# Side-chain swaps in a nanobody against an apple TFIIB-domain protein

The target is the transcription factor TFIIB cyclin-like domain-containing protein from Malus domestica.

Target sequence: MVKVLKEELELGSKATDAGDLWRRYCSNLGMNSIQDRRAVEETLKNLVKLDIRRSPTSVVAAVLYMIVKLASNGKTVEDVQQETGAAVGTIKSTYKEIYLYSSTIIPNWYCKYLEDLKKLNSH

Starting nanobody: EVQLVESGGGLVQAGESLRLSCAASGSIFNAEFVGWYRQPPGKQREGVAAIILNSLIVYAESVKGRFAISKANAKNTVYLQMNSLRPEDTAVYYCKVWRGDSAYWGQGTQVTVSS

Backbone model:
């Protein structure tokens, strides 16, 4: 595959390489730390094990929304829609479904990391 | 509609390698998900490896470092390279592809690893 594929789908192809899509989602949704990106990846890994019966785009969007809410970085469900193309209603319904598994899918180390960040910001 | 046919399974000794193939009847270039699942004897099907949105690769912890997923868009084929096989890897392996609005599954290929 070429590096920066402008369109990864010939019948609706994108101008950018499909391999860069993940990096853009994280950057544009304020996930600048390695911890934020790793948390998304681990959450998705845990969800793949469960075989959630939703489109992959919807699952990824819902996970991004979940981490954005946890990190409280100012991004909204509309920001997630803008980046992923998933409709707001779809993001919210998928989020509600996976939220039932949040204690299993979200890494404990990420929750601790966010708690530590909030303590640092409180002074 | 996409039909998926797995191949490359068989009986091998522990420590050996196998390469599974999943041939798709249509293009997988724009598939939002390609992945491998396995069903060990008497257990639920579990995810093994996946490529999500053509960019994120995930593995189950039990196979990380030993298995490698890839796809060849020109051949409409998904691969699972399985190295350092263990008896615990014994299962029927299934390919899953998400394209359009639907998930498609193959019928599975048996992998048996003897000690």
């Amino acid at each position: 595959m070429v590096k920066v594929l402008k369109e990864e789908l010939e019948l609706g192809s994108k101008a950018t390489d499909a391999g860069d899509l993940w990096r853009r989602y994280c950057s544009n949704l304020g996930m600048n730390s390695i911890q934020d990106r790793r948390a998304v990846e681990e959450t998705l890994k845990n969800l793949v094990k469960l075989d959630i019966r939703r489109s992959p785009t919807s699952v990824v969007a819902a996970v991004l929304y979940m981490i954005v809410k946890l990190a409280s970085n100012g991004k909204t469900v509309e920001d997630v829609q803008q980046e992923t193309g998933a409709a707001v209603g779809t993001i919210k319904s998928t989020y509600k479904e996976i939220y039932l598994y949040s204690s299993t899918i979200i890494p404990n180390w990420y929750c601790k990391y966010l708690e530590d960040l909030k303590k640092l910001n409180s002074h | 509609e996409v039909q998926l046919v797995e191949s490359g399974g068989g009986l091998v000794q522990a420590g050996e390698s196998l390469r599974l193939s999943c041939a798709a009847s249509g293009s997988i270039f724009n598939a939002e998900f390609v992945g491998w699942y396995r069903q060990p004897p008497g257990k639920q099907r579990e995810g093994v490896a996946a490529i999500i949105l053509n960019s994120l690769i995930v593995y189950a912890e039990s196979v990380k470092g030993r298995f490698a997923i890839s796809k060849a868009n020109a051949k409409n084929t998904v691969y699972l390279q399985m190295n350092s096989l263990r008896p615990e890897d014994t299962a029927v392996y299934y390919c899953k592809v998400w394209r359009g609005d639907s998930a498609y599954w193959g019928q599975g290929t048996q992998v048996t690893v003897s000690s």

All structures and effects on binding here are computed, and none has been tested by experiment.

## Asn54Leu and Val58Thr

In the binder's CDR2 loop, Asn54 has no lasting contact, while Val58 rests against target Lys45 and Val48. Computed binding goes down sharply from the starting design, which remains the parent. The mutant cannot be placed reliably, but threonine's hydroxyl may suit that hydrocarbon patch poorly.

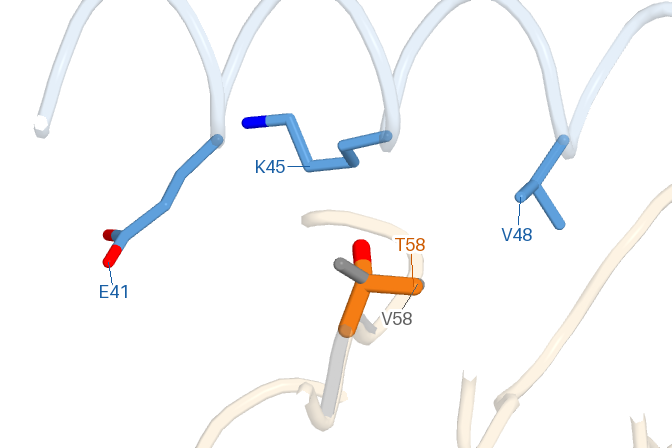
Val58Thr is overlaid on the parent's pose, with the old side chain gray, the new one orange, and target Glu41, Lys45 and Val48 blue. The close-ups each come from a single predicted structure, whose polar contacts are dashed; only those that persist from model to model count as bonds in the text.

## Ser55Asp and Lys96Met

Binder Ser55 lies against target Gly19, and Lys96 in CDR3 forms a salt bridge with target Asp51. The swaps are predicted to be very damaging, and both are dropped. No clear binding mode emerges; one possible cost is that neutral methionine cannot keep the salt bridge.

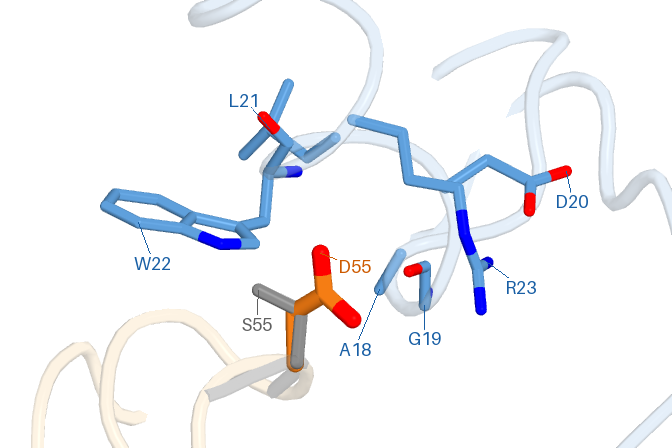
Ser55Asp is overlaid on the parent's pose beside target Ala18, Gly19 and Trp22.

## Leu53Asn and Asn54Ser

In CDR2, Leu53 touches target Leu21 and Val60, while Asn54 lacks a regular partner. This mutant is far inferior by the score, so the parent stays. Its placement is uncertain, though a polar amide plausibly fits those two hydrophobic residues badly.

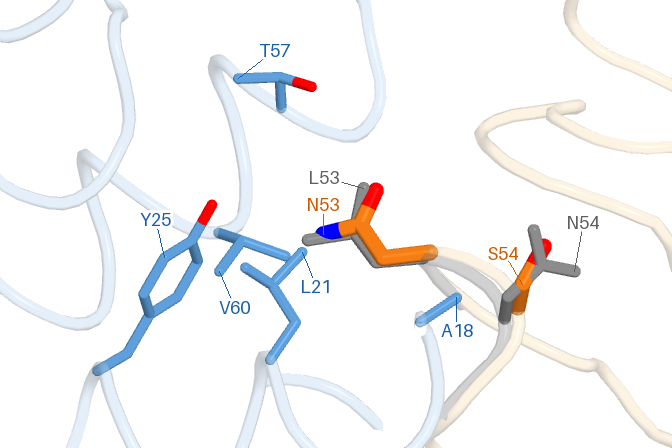
Leu53Asn and Asn54Ser appear on the parent's pose with target Leu21, Tyr25 and Val60.

## Asn30Ile and Ser55Trp

Asn30 in CDR1 makes no consistent contact, and binder Ser55 sits on target Gly19. The pair is predicted to weaken binding greatly and is discarded. Tryptophan may be too bulky here, but there is no trustworthy complex to check.

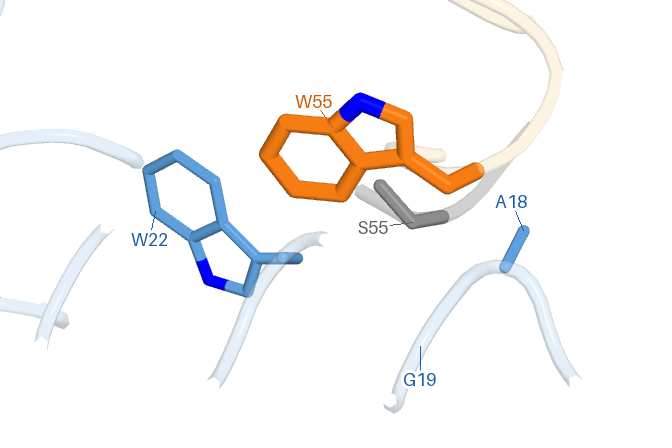
Ser55Trp is shown with target Ala18, Gly19 and Trp22.

## Phe33Tyr and Asn54Gly

Phe33 in CDR1, which meets target Val48 and Pro56, gains a hydroxyl, and the binder's unengaged Asn54 loses its side chain. The prediction is strongly deleterious, and neither swap is kept. The binding geometry is unresolved; a buried hydroxyl or a floppier loop could be responsible.

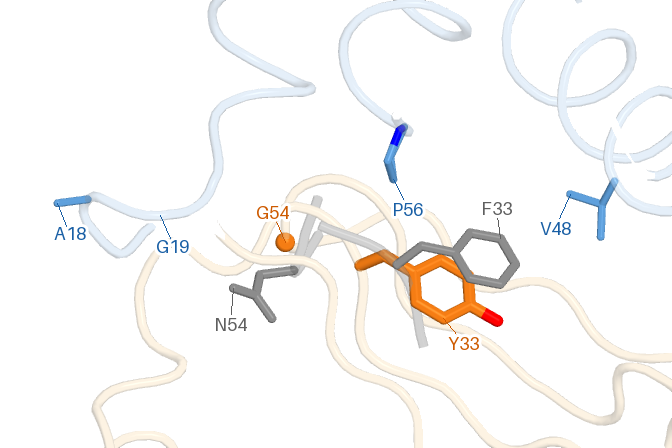
Phe33Tyr and Asn54Gly are drawn with target Ala18, Gly19, Val48 and Pro56.

## Ile52Leu and Ser55His

In CDR2, Ile52 only grazes target Leu44, Val48 and Val60, while Ser55 contacts target Gly19. Computed binding falls steeply, leaving the parent in place. With no dependable complex, contacts cannot explain the loss or assign it to either swap.

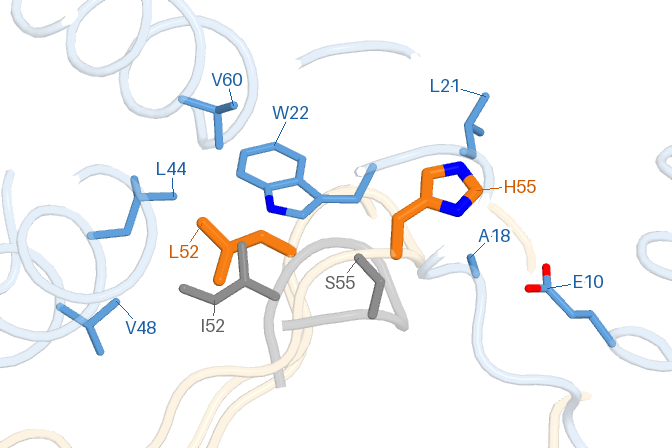
Ser55His and Ile52Leu appear with target Ala18, Trp22, Leu44 and Val48.

## Asn54Pro and Leu56Ile

Binder Asn54 has no stable partner, whereas Leu56, also in CDR2, nestles among target Trp22, Glu41 and Leu44. The mutant is predicted to be highly damaging and is set aside. It docks without confidence, perhaps because proline and isoleucine both restrict the loop's shape.

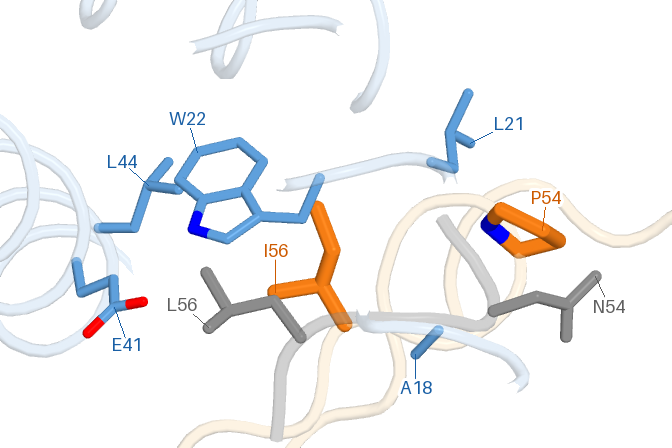
Leu56Ile and Asn54Pro are shown with target Trp22, Glu41 and Leu44.

## Phe29Trp and Leu56Asn

Phe29 in CDR1 holds no steady contact, and binder Leu56 lies against target Trp22, Glu41 and Leu44. By the score, the pair is much inferior and is dropped. No convincing pose results; asparagine probably fills this largely hydrophobic site poorly.

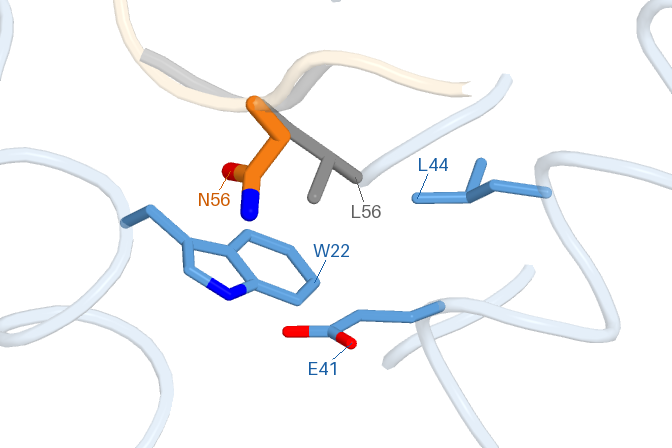
Leu56Asn is overlaid on the parent's pose among target Trp22, Glu41 and Leu44.

## Glu32Leu and Trp98Tyr

Glu32 in CDR1 leans on target Pro56, and Trp98 in CDR3 covers target Arg54, Ser55 and Pro56. These swaps are predicted to weaken binding severely, so the parent stands. The complex is poorly defined, but the smaller ring may cover less of that stretch.

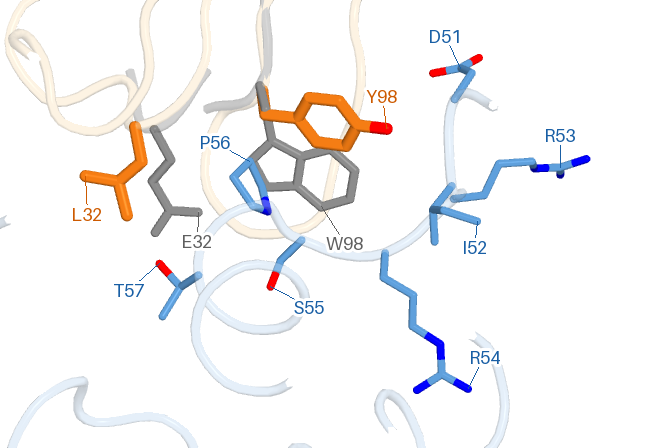
Trp98Tyr and Glu32Leu appear on the parent's pose with target Arg54, Ser55 and Pro56.

## Ser55Trp and Tyr59Gln

In CDR2, Ser55 touches target Gly19 and Tyr59 just brushes target Lys45. Computed binding goes far down, and the mutant is discarded. Binder Trp55 now rests on target Ala18 and Trp22, while Gln59 keeps the faint contact. These contacts do not explain the drop, although tryptophan here has now fared badly with two different companions.

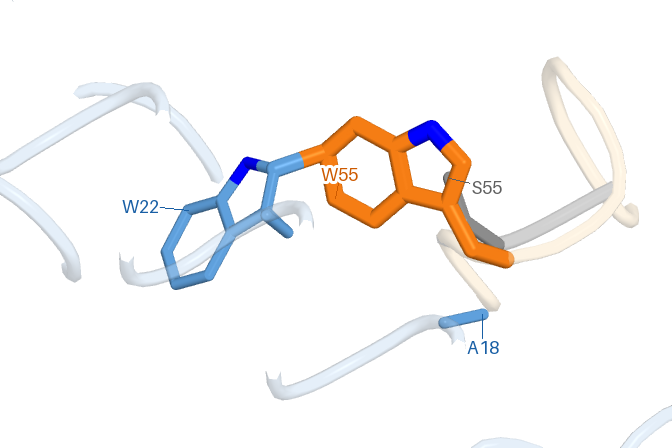
Ser55Trp is shown beside target Ala18 and Trp22, with the parent overlaid on the mutant's pose.

## Phe29Ile and Leu53Ile

Binder Phe29 has no lasting contact, and binder Leu53 sits against target Leu21 and Val60. The pair is predicted to be beneficial, and this mutant becomes the parent.

Binder Ile29 is still unengaged. Ile53 keeps target Val60 and trades target Leu21 for Tyr25, while binder Ser55 gains a hydrogen bond to the backbone of target Trp22. Branching nearer the backbone may seat CDR2 better, though an indirect effect of Ile29 cannot be excluded.

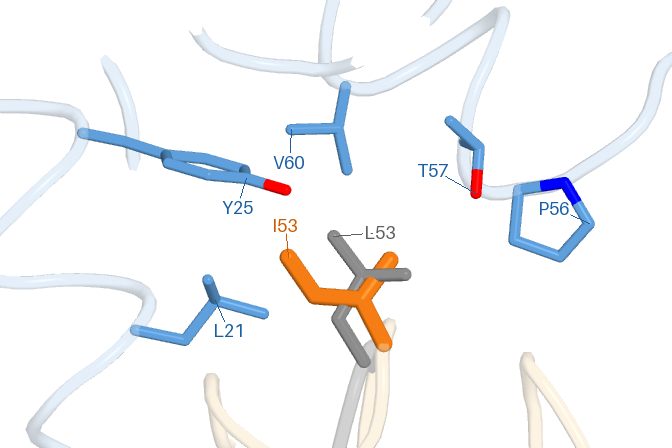
Leu53Ile is drawn with target Leu21, Tyr25 and Val60.

## Ile53Val and Leu56Ile

Binder Ile53 contacts target Tyr25 and Val60, and binder Leu56 contacts target Trp22, Glu41 and Leu44. The swaps are predicted to be strongly deleterious and are not kept.

The binder shifts, putting Val53 on target Pro56 and Val60, and Ile56 on target Trp22, Leu44 and Val60. Its Ser55 loses the hydrogen bond to target Trp22. Since both swaps stay hydrophobic, shape seems to matter too.

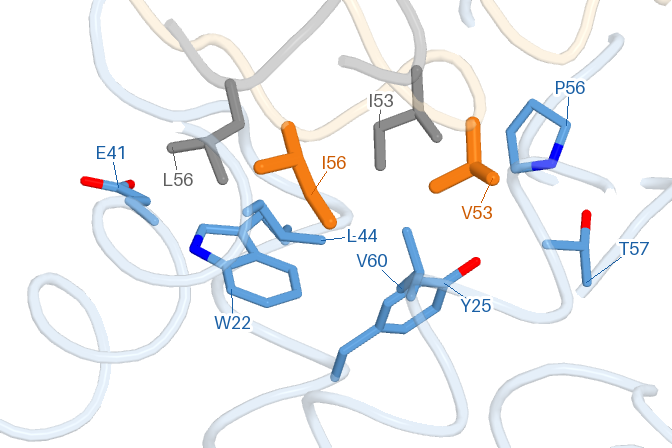
Ile53Val and Leu56Ile appear with target Trp22, Tyr25, Leu44 and Val60.

## Lys96Tyr and Trp98Thr

In CDR3, Lys96 pairs with target Asp51 and Trp98 lies across target Arg54, Ser55 and Pro56. Computed binding drops heavily, so the parent is unchanged. No reliable arrangement is found, plausibly because a charge pair and a broad ring disappear together.

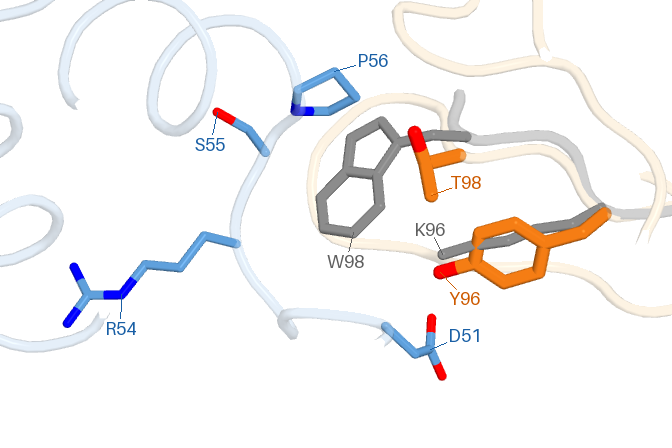
Trp98Thr and Lys96Tyr are overlaid on the parent's pose by target Asp51, Arg54, Ser55 and Pro56.

## Ser55His and Leu56Phe

Binder Ser55 hydrogen-bonds to the backbone of target Ala18 and Trp22, and binder Leu56 touches target Trp22, Glu41 and Leu44. Together the swaps are predicted to strengthen binding, and both pass into the new parent.

His55 lies against target Ala18 and Leu21. Phe56 keeps leucine's partners and adds target Leu21, Tyr25, Val40 and Val60, while binder Ile53 moves from target Tyr25 to Pro56. The phenyl ring probably fills the hydrophobic pocket more completely, though neither swap is tested alone. Histidine fared badly alongside Ile52Leu, so its own contribution is unclear.

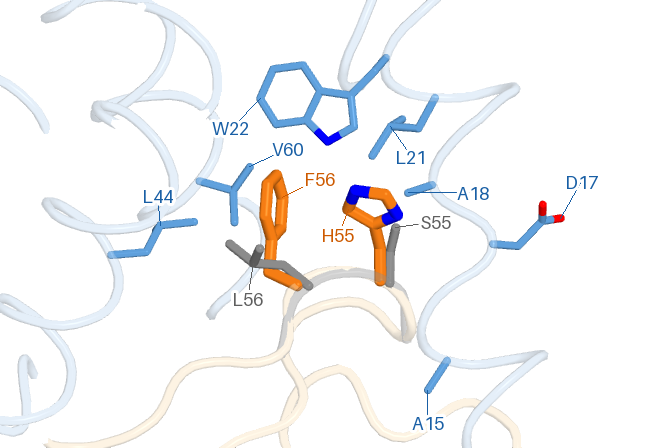
Leu56Phe and Ser55His appear with target Ala18, Leu21, Trp22 and Leu44, with the parent overlaid on the mutant's pose.

## Asn54Met and Phe56Tyr

Binder Asn54 still lacks a steady partner, while Phe56 occupies the pocket around target Trp22, Val40 and Leu44. The mutant is far inferior by the score and is dropped. Its pose is uncertain, but the pocket may lack room or a polar partner for tyrosine's hydroxyl.

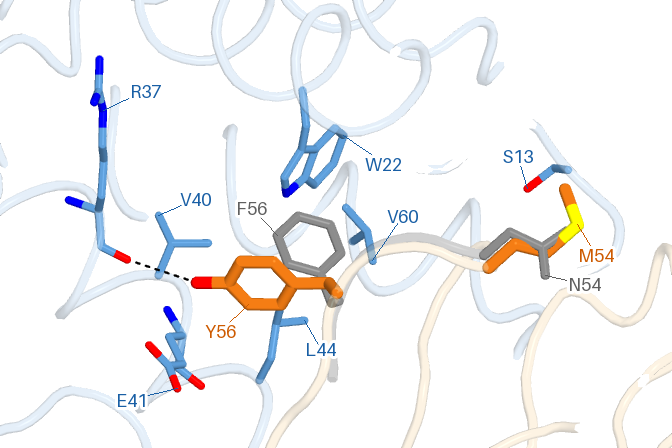
Phe56Tyr and Asn54Met are shown with target Trp22, Val40, Glu41 and Leu44.

## Phe33Tyr and Ile57Leu

Binder Phe33 rests on target Val48 and Pro56, and Ile57 in CDR2 skims target Gly12 and Ala15. The pair is predicted to be very damaging, so the parent remains. Neither mutant carrying Tyr33 docks convincingly, which suggests that this nonpolar patch disfavors a hydroxyl.

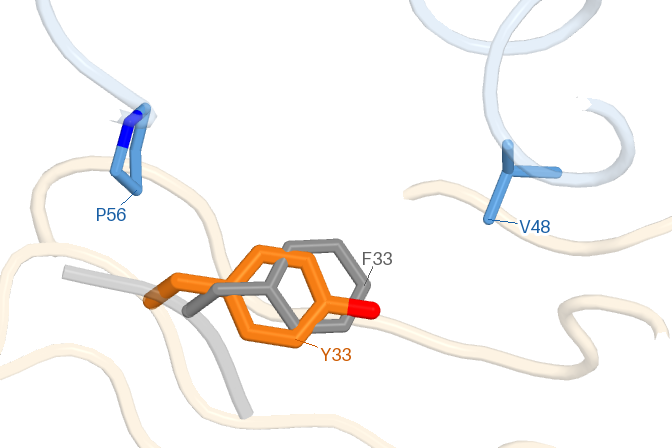
Phe33Tyr is drawn beside target Val48 and Pro56.

## Ile53Leu and Asn54Trp

Binder Ile53, on target Pro56 and Val60, reverts to leucine, and its unengaged neighbor Asn54 becomes tryptophan. Computed binding goes down markedly, and both swaps are discarded.

Leu53 adds target Thr57, while Trp54 finds no stable partner. Binder Glu32 and Tyr37 lose their hydrogen bonds to the backbone of target Thr57 and Val48, respectively, and binder Phe56 loses target Leu21. These losses probably outweigh the local gain.

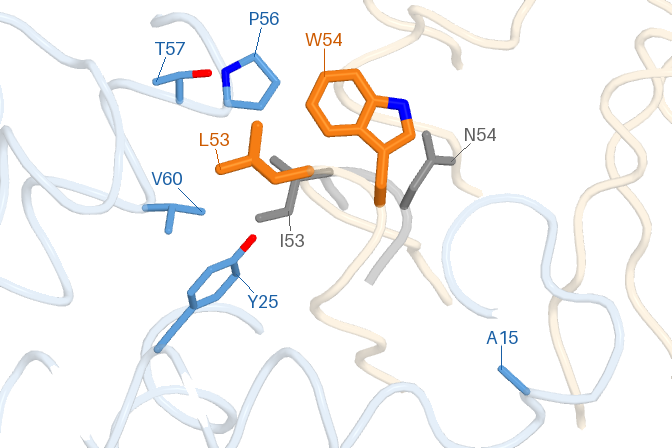
Ile53Leu and Asn54Trp appear with target Pro56, Thr57 and Val60.

## Phe33Met and Ile57His

Binder Phe33 covers target Val48 and Pro56, while binder Ile57 scarcely reaches target Gly12 and Ala15. A large weakening of binding is predicted, and the parent is retained.

Met33 holds only target Pro56, and His57 has no regular contact. The binder moves: its Tyr37 loses the hydrogen bond to target Val48, its Ile53 leaves target Pro56, and its His55 trades target Leu21 for Trp22. A flexible methionine may brace the interface less well than a ring.

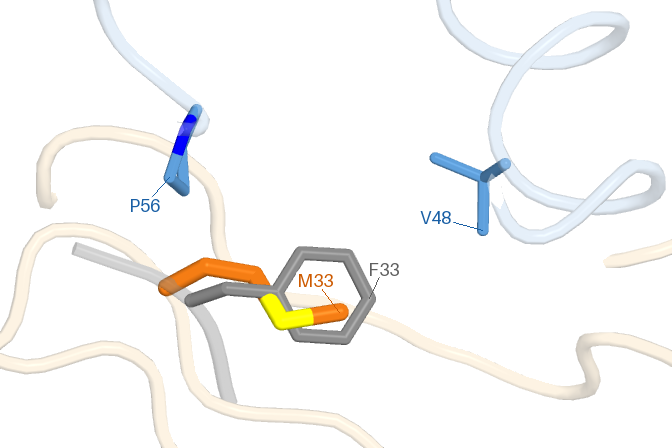
Phe33Met is shown with target Val48 and Pro56.

## Ile53Leu and His55Ser

Two binder residues revert: Ile53, on target Pro56 and Val60, and His55, on target Ala18 and Leu21. This is predicted to be strongly deleterious, and neither reversion is kept.

Leu53 again adds target Thr57, while binder Ser55 hydrogen-bonds to the backbone of target Ala18 and touches target Trp22. Binder Glu32, Tyr37 and Phe56 lose the same contacts as with Ile53Leu and Asn54Trp. The repeated pattern suggests that leucine unsettles this parent's fit, without isolating it as the cause.

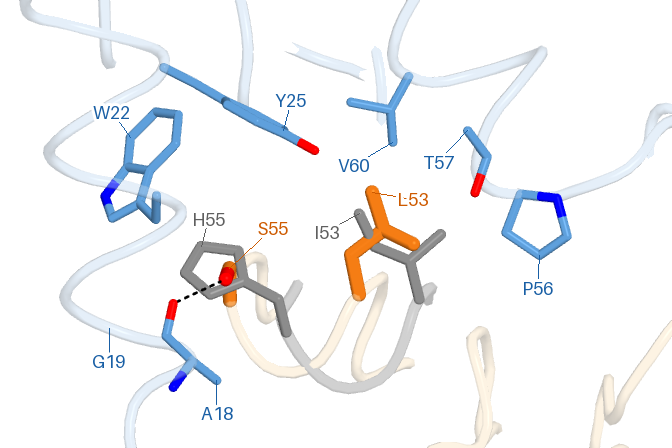
Ile53Leu and His55Ser are drawn with target Ala18, Trp22, Thr57 and Val60.

## The final design and what the target favors

The best design carries Phe29Ile, Leu53Ile, Ser55His and Leu56Phe. It is far superior to the start by the score, and its interface is predicted with moderate confidence.

Final nanobody: EVQLVESGGGLVQAGESLRLSCAASGSIINAEFVGWYRQPPGKQREGVAAIIINHFIVYAESVKGRFAISKANAKNTVYLQMNSLRPEDTAVYYCKVWRGDSAYWGQGTQVTVSS

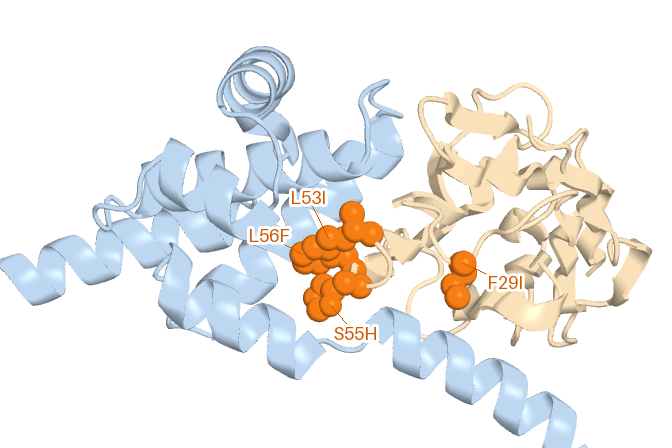
The final complex shows the target in pale blue and the binder in pale orange, with the changed side chains as orange spheres.

The predictions favor a closely fitted hydrophobic CDR2. This means phenylalanine at binder position 56 for the helical pocket around target Trp22 and Leu44, isoleucine at 53 against target Pro56 and Val60, and valine at 58 against target Lys45. Alongside Phe56, histidine at 55 suits target Ala18 and Leu21. Binder Phe33 and Trp98 supply aromatic rings around target Pro56, while Ile29 has no evident interface role.

Polar contacts complete the modeled interface. Binder Arg19, Glu61 and Lys96 form salt bridges with target Glu8, Lys45 and Asp51, respectively. Binder Glu32 hydrogen-bonds to target Thr57, and framework Tyr37 to the backbone of target Val48.

Because every swap comes paired, advice on single positions is tentative. The predictions disfavor added polar groups at binder positions 33, 53, 56 and 58, tryptophan at 55, and loss of Phe33, Lys96 or Trp98. They also favor leaving binder Asn54 alone: it makes no steady contact, yet every mutant replacing it fares much worse, perhaps because it helps shape the loop.